Designing a nanobody against a Nakamurella NfeD-like protein

The target is an NfeD-like C-terminal domain-containing protein from Nakamurella: MTDSGAIGAVGTISIPTRGERGPGEVVLTLGGVRECYIADSDAPIERGQSVLVVDVAPHRHVTVVPWAGFPVPGAPVPQ

The starting nanobody, numbered sequentially along its chain, is: QVQLVESGGGLVQAGGSLRLSCGASGTVFRIVLMGWYRQASGKQRELVASILLERNTEYADSVKGRFTISRDNAKNTVYLQMNSLKPEDTAVYYCKADGYKKAKEYDYWGQGTQVTVSS

Structure prediction before any mutation:
Amino acid sequence: MTDSGAIGAVGTISIPTRGERGPGEVVLTLGGVRECYIADSDAPIERGQSVLVVDVAPHRHVTVVPWAGFPVPGAPVPQ
Amino acid sequence: QVQLVESGGGLVQAGGSLRLSCGASGTVFRIVLMGWYRQASGKQRELVASILLERNTEYADSVKGRFTISRDNAKNTVYLQMNSLKPEDTAVYYCKADGYKKAKEYDYWGQGTQVTVSS
């Protein structure tokens, strides 16, 4: 059973992900505790990049996407 | 099939308040980021407020201190409390939801609700 409390967390890649070639690692802070999670992604994500957790799986696995921050308030919406 | 339904718009006097609601139904993916956008006549649609689950929020400078976004994840519903309304807030307000199935992103827009603030 996965802990869905990690969904929506923003973290930093500590070991690069390799997309379909394999996972990397992400550091998350949950409840004030920094812990490493195994990070899966569709495309490779480099060390030091910010990511958003969008899914969780057992044994400390998470699915992440690149996180560029909140959308810019007041900016025009792309078509 | 996901549908976003906005409600709570209408006509209000300047200085008044409105509360917008947006419910998501039919989802087969996890909705992570929700937000409110607005489009005034003759202008481009712009972000007003966004919320990451029930956690972090972001606001346009023009609405900070007056608008509050909140979310009920159990109902996949997002709210926008609009206080101290000004004529400049007149616009069609749209709800947006960004969801994920694994790493694949899906985004959906509501059909909009009109907010008109009279002097």
């Amino acid at each position: 059973m996965t802990d869905s409390g990690a969904i929506g967390a923003v973290g930093t890649i500590s070991i690069p992900t390799r997309g379909e070639r394999g996972p990397g690692e992400v550091v998350l802070t949950l409840g004030g505790v920094r812990e490493c999670y195994i990070a899966d992604s569709d495309a490779p994500i480099e060390r030091g990049q910010s990511v958003l957790v969008v899914d969780v799986a057992p044994h400390r696995h998470v699915t992440v996407v690149p996180w560029a921050g909140f959308p810019v308030p007041g900016a025009p919406v792309p078509q | 099939q996901v549908q976003l339904v906005e409600s709570g718009g209408g006509l209000v006097q300047a200085g008044g308040s409105l509360r917008l609601s947006c419910g998501a139904s039919g989802t087969v993916f996890r909705i992570v980021l929700m937000g409110w956008y607005r489009q005034a006549s003759g202008k481009q649609r712009e972000l007003v407020a966004s919320i990451l689950l029930e956690r972090n929020t972001e606001y346009a400078d023009s609405v900070k201190g007056r608008f509050t976004i909140s979310r009920d994840n159990a109902k996949n519903t997002v709210y926008l409390q609009m206080n101290s309304l000004k004529p400049e807030d007149t616009a069609v307000y749209y709800c947006k939801a960004d969801g994920y199935k694994k790493a694949k992103e899906y985004d959906y827009w509501g059909q909009g609700t009109q907010v008109t603030v009279s002097s």

All structures and binding outcomes here are computational predictions, and none has been measured.

The first design combines R30W in CDR1 with S50A in CDR2, and predicted binding is weaker than for the starting nanobody. Neither molecule settles into a reliable position on the target, so contacts cannot explain the difference. The starting sequence remains the incumbent, the best design so far and the parent of the next.

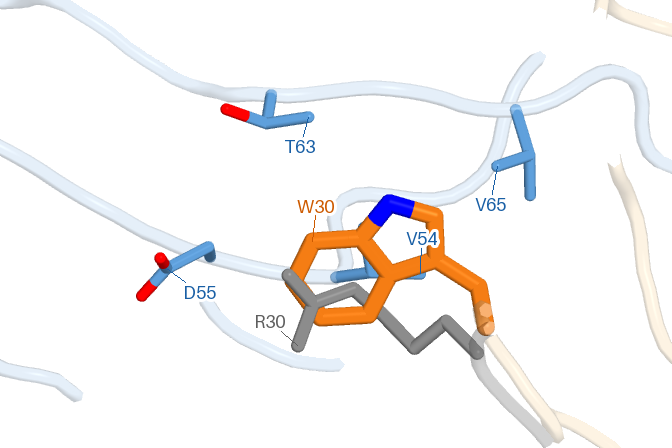
R30W near target V54, D55, T63 and V65, with the old binder overlaid on the new pose; old side chains are gray, new ones orange and target residues blue. Here and below, any dashes link polar atoms that lie close in one sampled model; the text counts only contacts that most of the models share.

Next come L33N, R55Y and K104F, one in each CDR, which together are predicted to impair binding. The placement is again too uncertain to interpret, and all three are dropped.

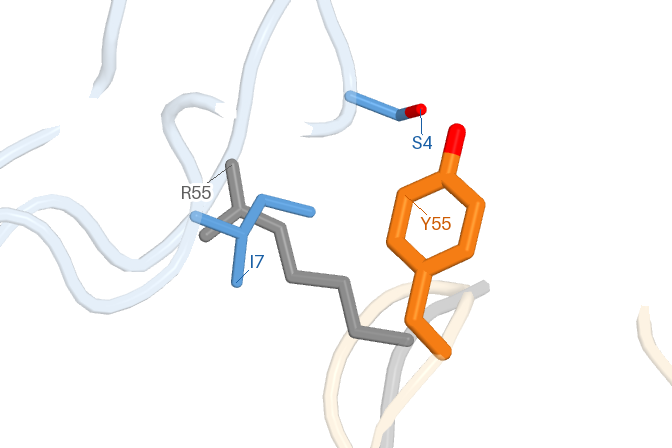
R55Y near target S4 and I7, with the old binder overlaid on the new pose.

E54A, alone in CDR2, is predicted to improve binding, and this design becomes the incumbent. The nanobody now has a credible docking position, with the new alanine against A9 in a target strand. A methyl group probably fits this close approach better than a long, charged glutamate, though there is no trustworthy earlier pose for comparison.

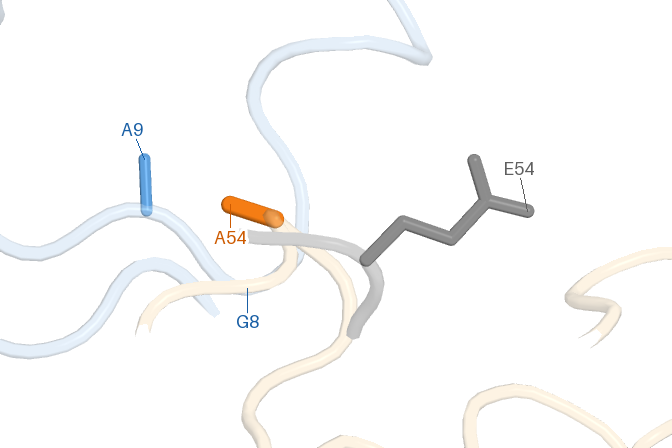
E54A beside target G8 and A9, with the old binder overlaid on the new pose.

With R30F, the design is expected to be a weaker binder. The incumbent's R30 lies against target I7 and D55 and forms a salt bridge with the aspartate. Phenylalanine keeps the I7 contact but has nothing to offer a carboxylate, which suggests that this position needs a polar group as well as a surface for packing. The arginine stays.

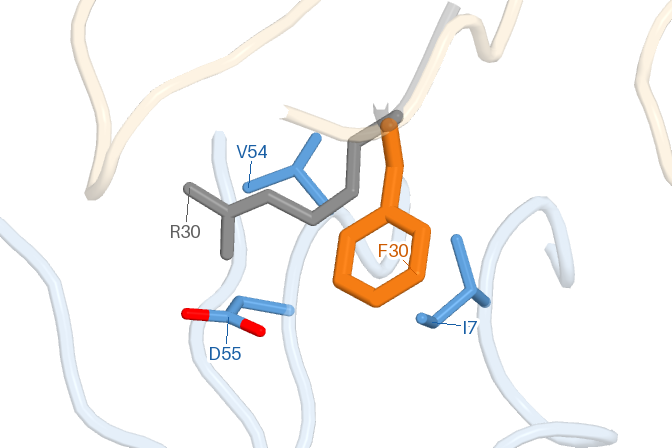
R30F with target I7, V54 and D55.

Combining V32A in CDR1 with S50W and T57I in CDR2 is expected to hurt badly, and the set is discarded. In the incumbent, V32 rests on target L52, while S50 meets target F70 and T57 just grazes it. The variant has no dependable pose. Alanine may give up useful hydrophobic contact and tryptophan may crowd F70, but the effects cannot be separated.

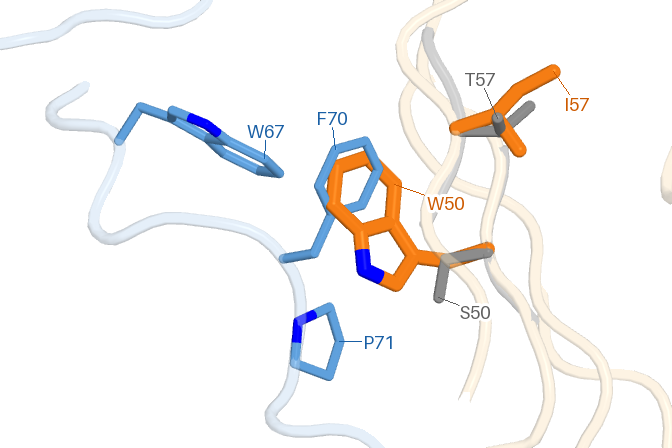
S50W and T57I near target W67, F70 and P71, with the variant overlaid on the earlier design's pose.

Predicted binding is also much weaker with L33Q in CDR1 and Y100R in CDR3. The incumbent's L33 sits against target F70 and P71, and its Y100 covers target L52, V54 and V65. Both mutations put strongly polar groups onto nonpolar surfaces, a plausible reason why the docking becomes uncertain. Neither is kept.

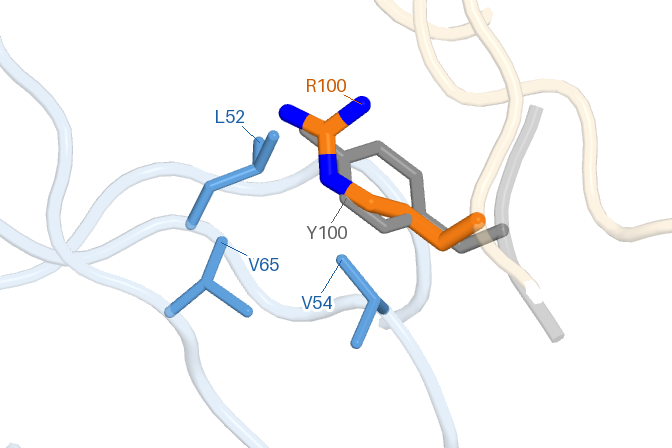
Y100R near target L52, V54 and V65, with the variant overlaid on the earlier design's pose.

The design carrying E58Y, Y100I and A103D is far inferior by the score and is set aside. It too lacks a reliable pose. The incumbent's E58, in CDR2, contacts target F70 and P73, and its A103, in CDR3, brushes target D42, V54 and V65. An aspartate at 103 could be repelled by D42, and isoleucine may cover the hydrophobic patch less well than Y100, but no mutation is tested alone here.

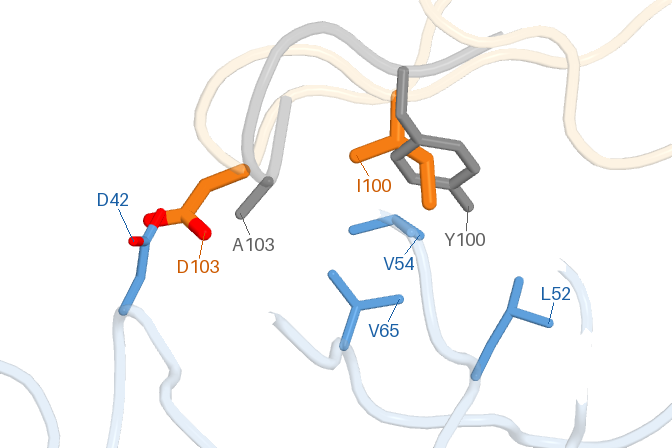
Y100I and A103D near target D42, L52, V54 and V65, with the variant overlaid on the earlier design's pose.

L33F on its own is predicted to impair binding severely, so the leucine stays. Its fit against target F70 and P71 gives way to a complex that cannot be placed with confidence. Phenylalanine is also hydrophobic, so I would infer that size and shape matter here, and that a rigid ring is hard to accommodate.

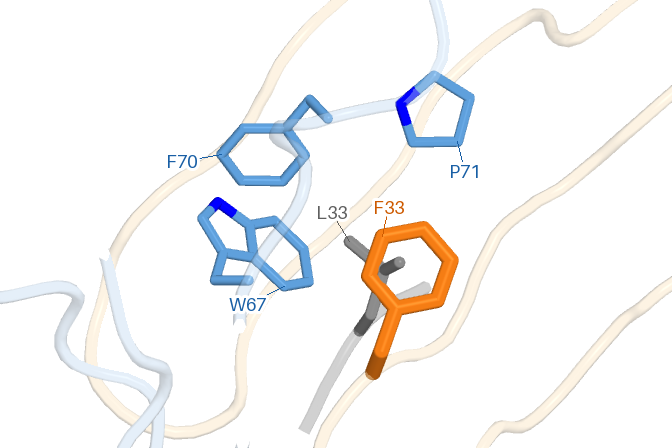
L33F with target W67, F70 and P71.

Pairing R30Y with L53V in CDR2 gives a design expected to be a much weaker binder, and the incumbent stands. Both original side chains contact target I7, and the variant has no convincing pose. Tyrosine cannot reproduce the salt bridge from R30 to target D55, and valine has less reach than leucine; either change could contribute.

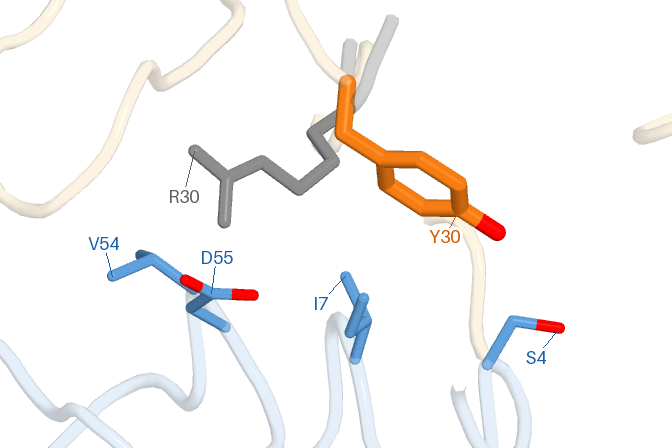
R30Y with target S4, I7, V54 and D55.

L53R and E58N, both in CDR2, are expected to help, and both enter the incumbent. R53 preserves the leucine's contact with target I7 and adds a hydrogen bond to the backbone of S4, in a target helix. Arginine seems suited to this, having an aliphatic stem for packing and a polar tip for bonding. N58 stays against target F70 but loses the glutamate's contact with P73, and the nanobody's Y100 slips off target L52. The new hydrogen bond is an attractive explanation, although the credit belongs to the pair.

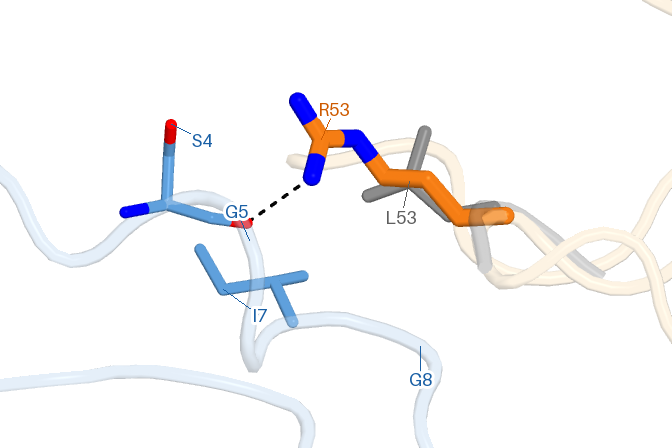
L53R with target S4, G5, I7 and G8.

With S50Y and T57I, predicted binding is much weaker, and neither is retained. S50 only skims target F70 and P71, whereas the tyrosine presses against W67 and P71; I57 loses the threonine's faint contact with F70. Elsewhere, the nanobody's L33 comes off target F70, and framework residues Y37 and L47 lose target V77 and P73, respectively. A large ring at 50 may push the target loop away from its other partners. That would fit the S50W design too, but both also carry T57I.

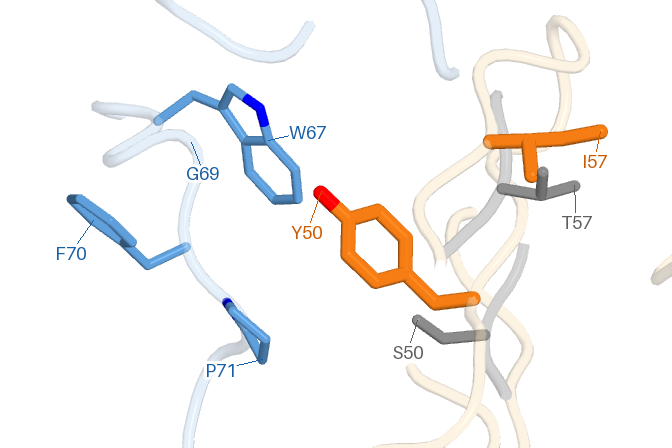
S50Y and T57I with target W67, G69, F70 and P71.

Changing the CDR2 neighbors with N56H and T57P is expected to hurt considerably, and the design is rejected. The contacts do not explain it: residue 56 still lies against target F70, and residue 57 still grazes it. Proline might strain the nanobody's backbone, but that is conjecture.

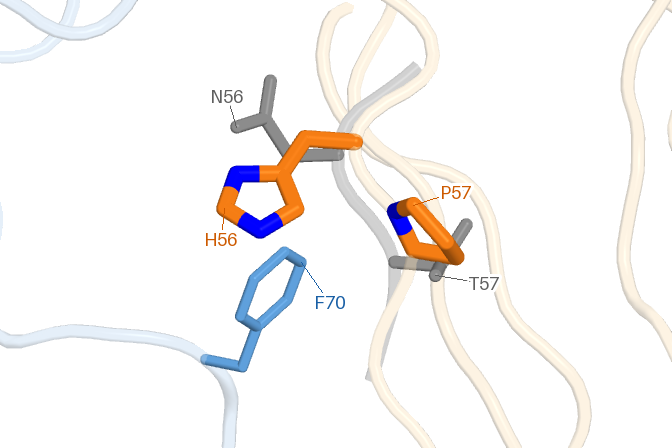
N56H and T57P beside target F70.

N56D, together with K102G and A103T in CDR3, is predicted to improve binding, and all three are carried forward. Where alanine made only glancing contacts, T103 fits against target D42 and V65 and hydrogen bonds to D42. Threonine's hydroxyl and methyl are a natural match for an acid beside a hydrophobic residue. The nanobody's D56 keeps the asparagine's contact with target F70, while G102 skims target V54 and gives up the lysine's light touch on T63. R30 again forms its salt bridge to target D55, and Y100 regains target L52. T103 shows the clearest local gain, but its share is not isolated.

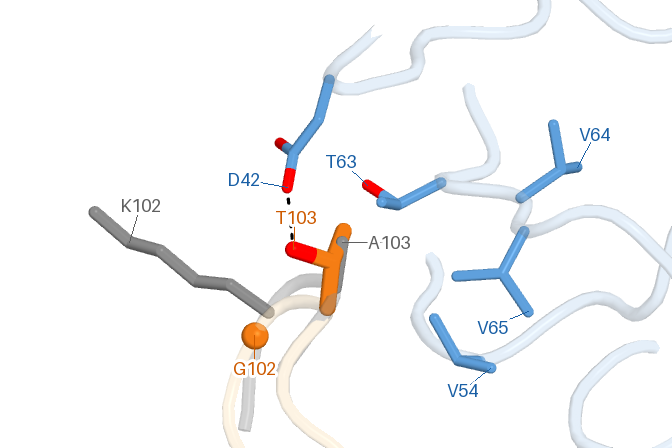
A103T and K102G with target D42, V54, T63, V64 and V65.

The design with R30N and E105K is superior by the score and takes over as the incumbent. N30 keeps the contact with target I7 and trades the salt bridge for hydrogen bonds to target D55 and the backbone of target V54. The nanobody's V32 now reaches V54 as well. A short amide may let CDR1 sit closer while supplying the polar bonding that phenylalanine lacked. Residue 105, in CDR3, has no persistent target contact before or after, though an indirect effect of reversing its charge remains possible.

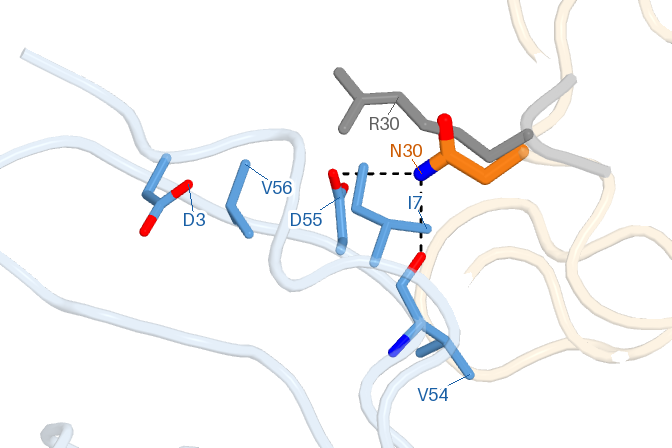
R30N with target D3, I7, V54, D55 and V56.

Y100G alone makes predicted binding much weaker and is not adopted. The tyrosine spans target L52, V54 and V65, while glycine scarcely reaches V54. The interface rearranges, with the nanobody's V32 meeting target G8, its K105 meeting target V65, and the G102 backbone bonding to target D55. Meanwhile R53 loses its bond to target S4, and A54 loses both its contact with target A9 and a backbone-to-backbone hydrogen bond with target G8. The ring appears to help position CDR2 as well as covering its own patch.

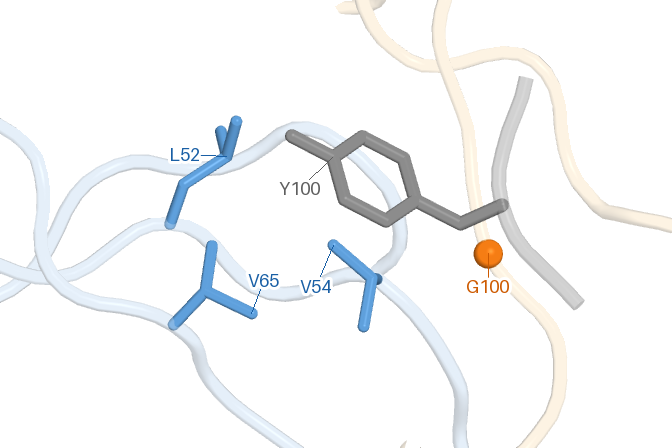
Y100G with target L52, V54 and V65.

R53N with Y100L is predicted to impair binding heavily, leaving the incumbent unchanged. No reliable pose remains. Asparagine may be too short to lie along target I7 and reach the S4 backbone as arginine does, and leucine lacks the tyrosine's broad face for target L52, V54 and V65. Either loss could be responsible.

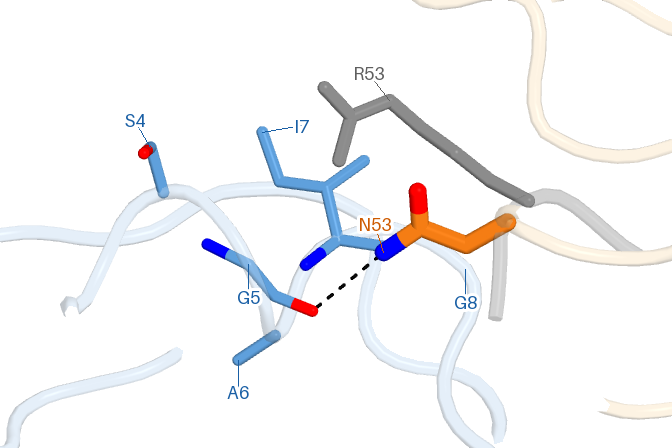
R53N with target S4, G5, A6, I7 and G8.

V32W plus Y100V is expected to give a far weaker binder and is also dropped. W32 holds on to target L52 but exchanges V54 for W67, and V100 retains only V54 from the tyrosine's patch. The nanobody's A60 and K105 pick up target P73 and V65, respectively, but the hydrogen bonds from N30 to target D55, R53 to target S4 and A54 to target G8 disappear. Extra bulk at 32 does not seem to replace the ring at 100.

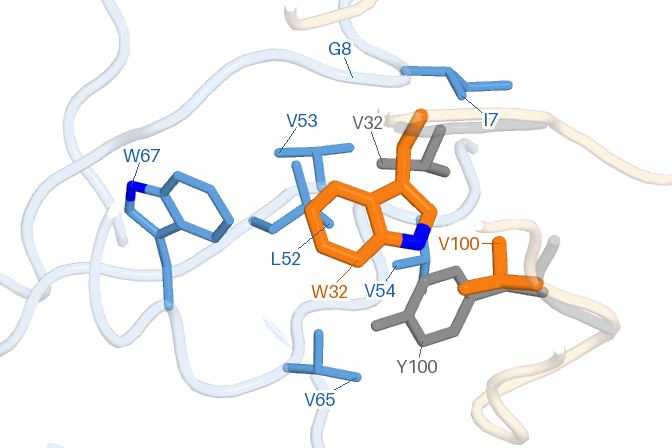
V32W and Y100V with target I7, G8, L52, V53, V54, V65 and W67.

The single mutation Y100E is expected to hurt greatly, so the tyrosine stays. Glutamate contacts target V54 but leaves L52 and V65. The nanobody's N30 loses its hydrogen bonds to target V54 and D55, and V32 shifts from target V54 to G8. A carboxylate is probably a poor cover for this hydrophobic surface, and the disturbance again extends to another loop.

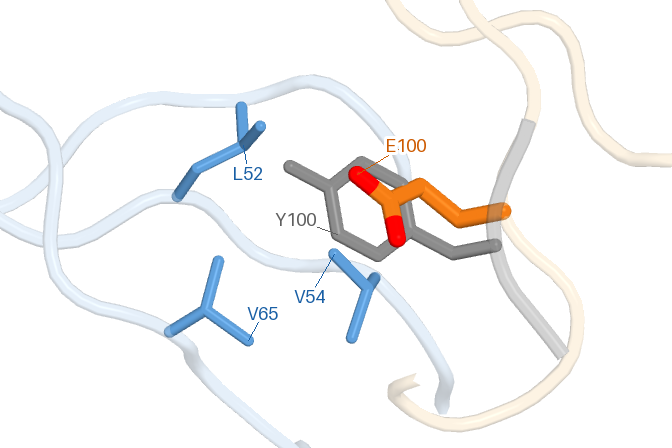
Y100E with target L52, V54 and V65.

The best design overall is the one produced by R30N and E105K, which also inherits L53R, E54A, N56D, E58N, K102G and A103T. It has a confidently modelled interface and is predicted to bind far more strongly than the starting nanobody.

Its sequence is: QVQLVESGGGLVQAGGSLRLSCGASGTVFNIVLMGWYRQASGKQRELVASILRARDTNYADSVKGRFTISRDNAKNTVYLQMNSLKPEDTAVYYCKADGYKGTKKYDYWGQGTQVTVSS

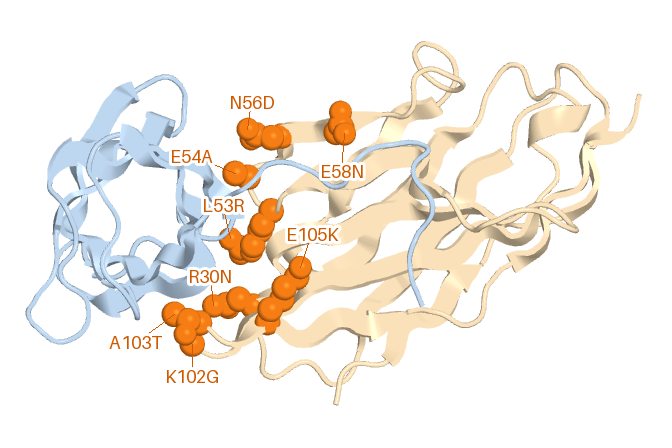
The final complex, with the target pale blue, the binder pale orange and side chains that differ from the start shown as orange spheres.

For this target, the predictions favor a binder that covers two hydrophobic surfaces and makes hydrogen bonds at their edges. The strand patch of target L52, V54 and V65 takes a broad aromatic side chain, Y100, with a compact V32 beside it. The target loop from W67 to V77 takes mostly nonpolar partners: the nanobody's L33 on F70 and P71, its L52 on W67 and F70, its L47 on P71 and P73, and its Y37 and W109 on V77. The nanobody's D56 and N58 also flank F70, with N58 bonding to the P71 backbone.

At the edges, the predictions favor a small residue at binder position 54, against target G8 and A9; a long hydrogen bond donor at 53, for target I7 and S4; a short amide at 30, for target V54 and D55; and a small hydroxyl-bearing residue at 103, for target D42 and V65. Of these, only the alanine at 54 was introduced alone.

The clearest things to avoid are stripping or charging the side chain at binder position 100 and putting phenylalanine at 30 or 33. Large rings at 32 or 50, isoleucine or proline at 57, and an acid at 103 are also disfavored, though that evidence comes only from combined mutations.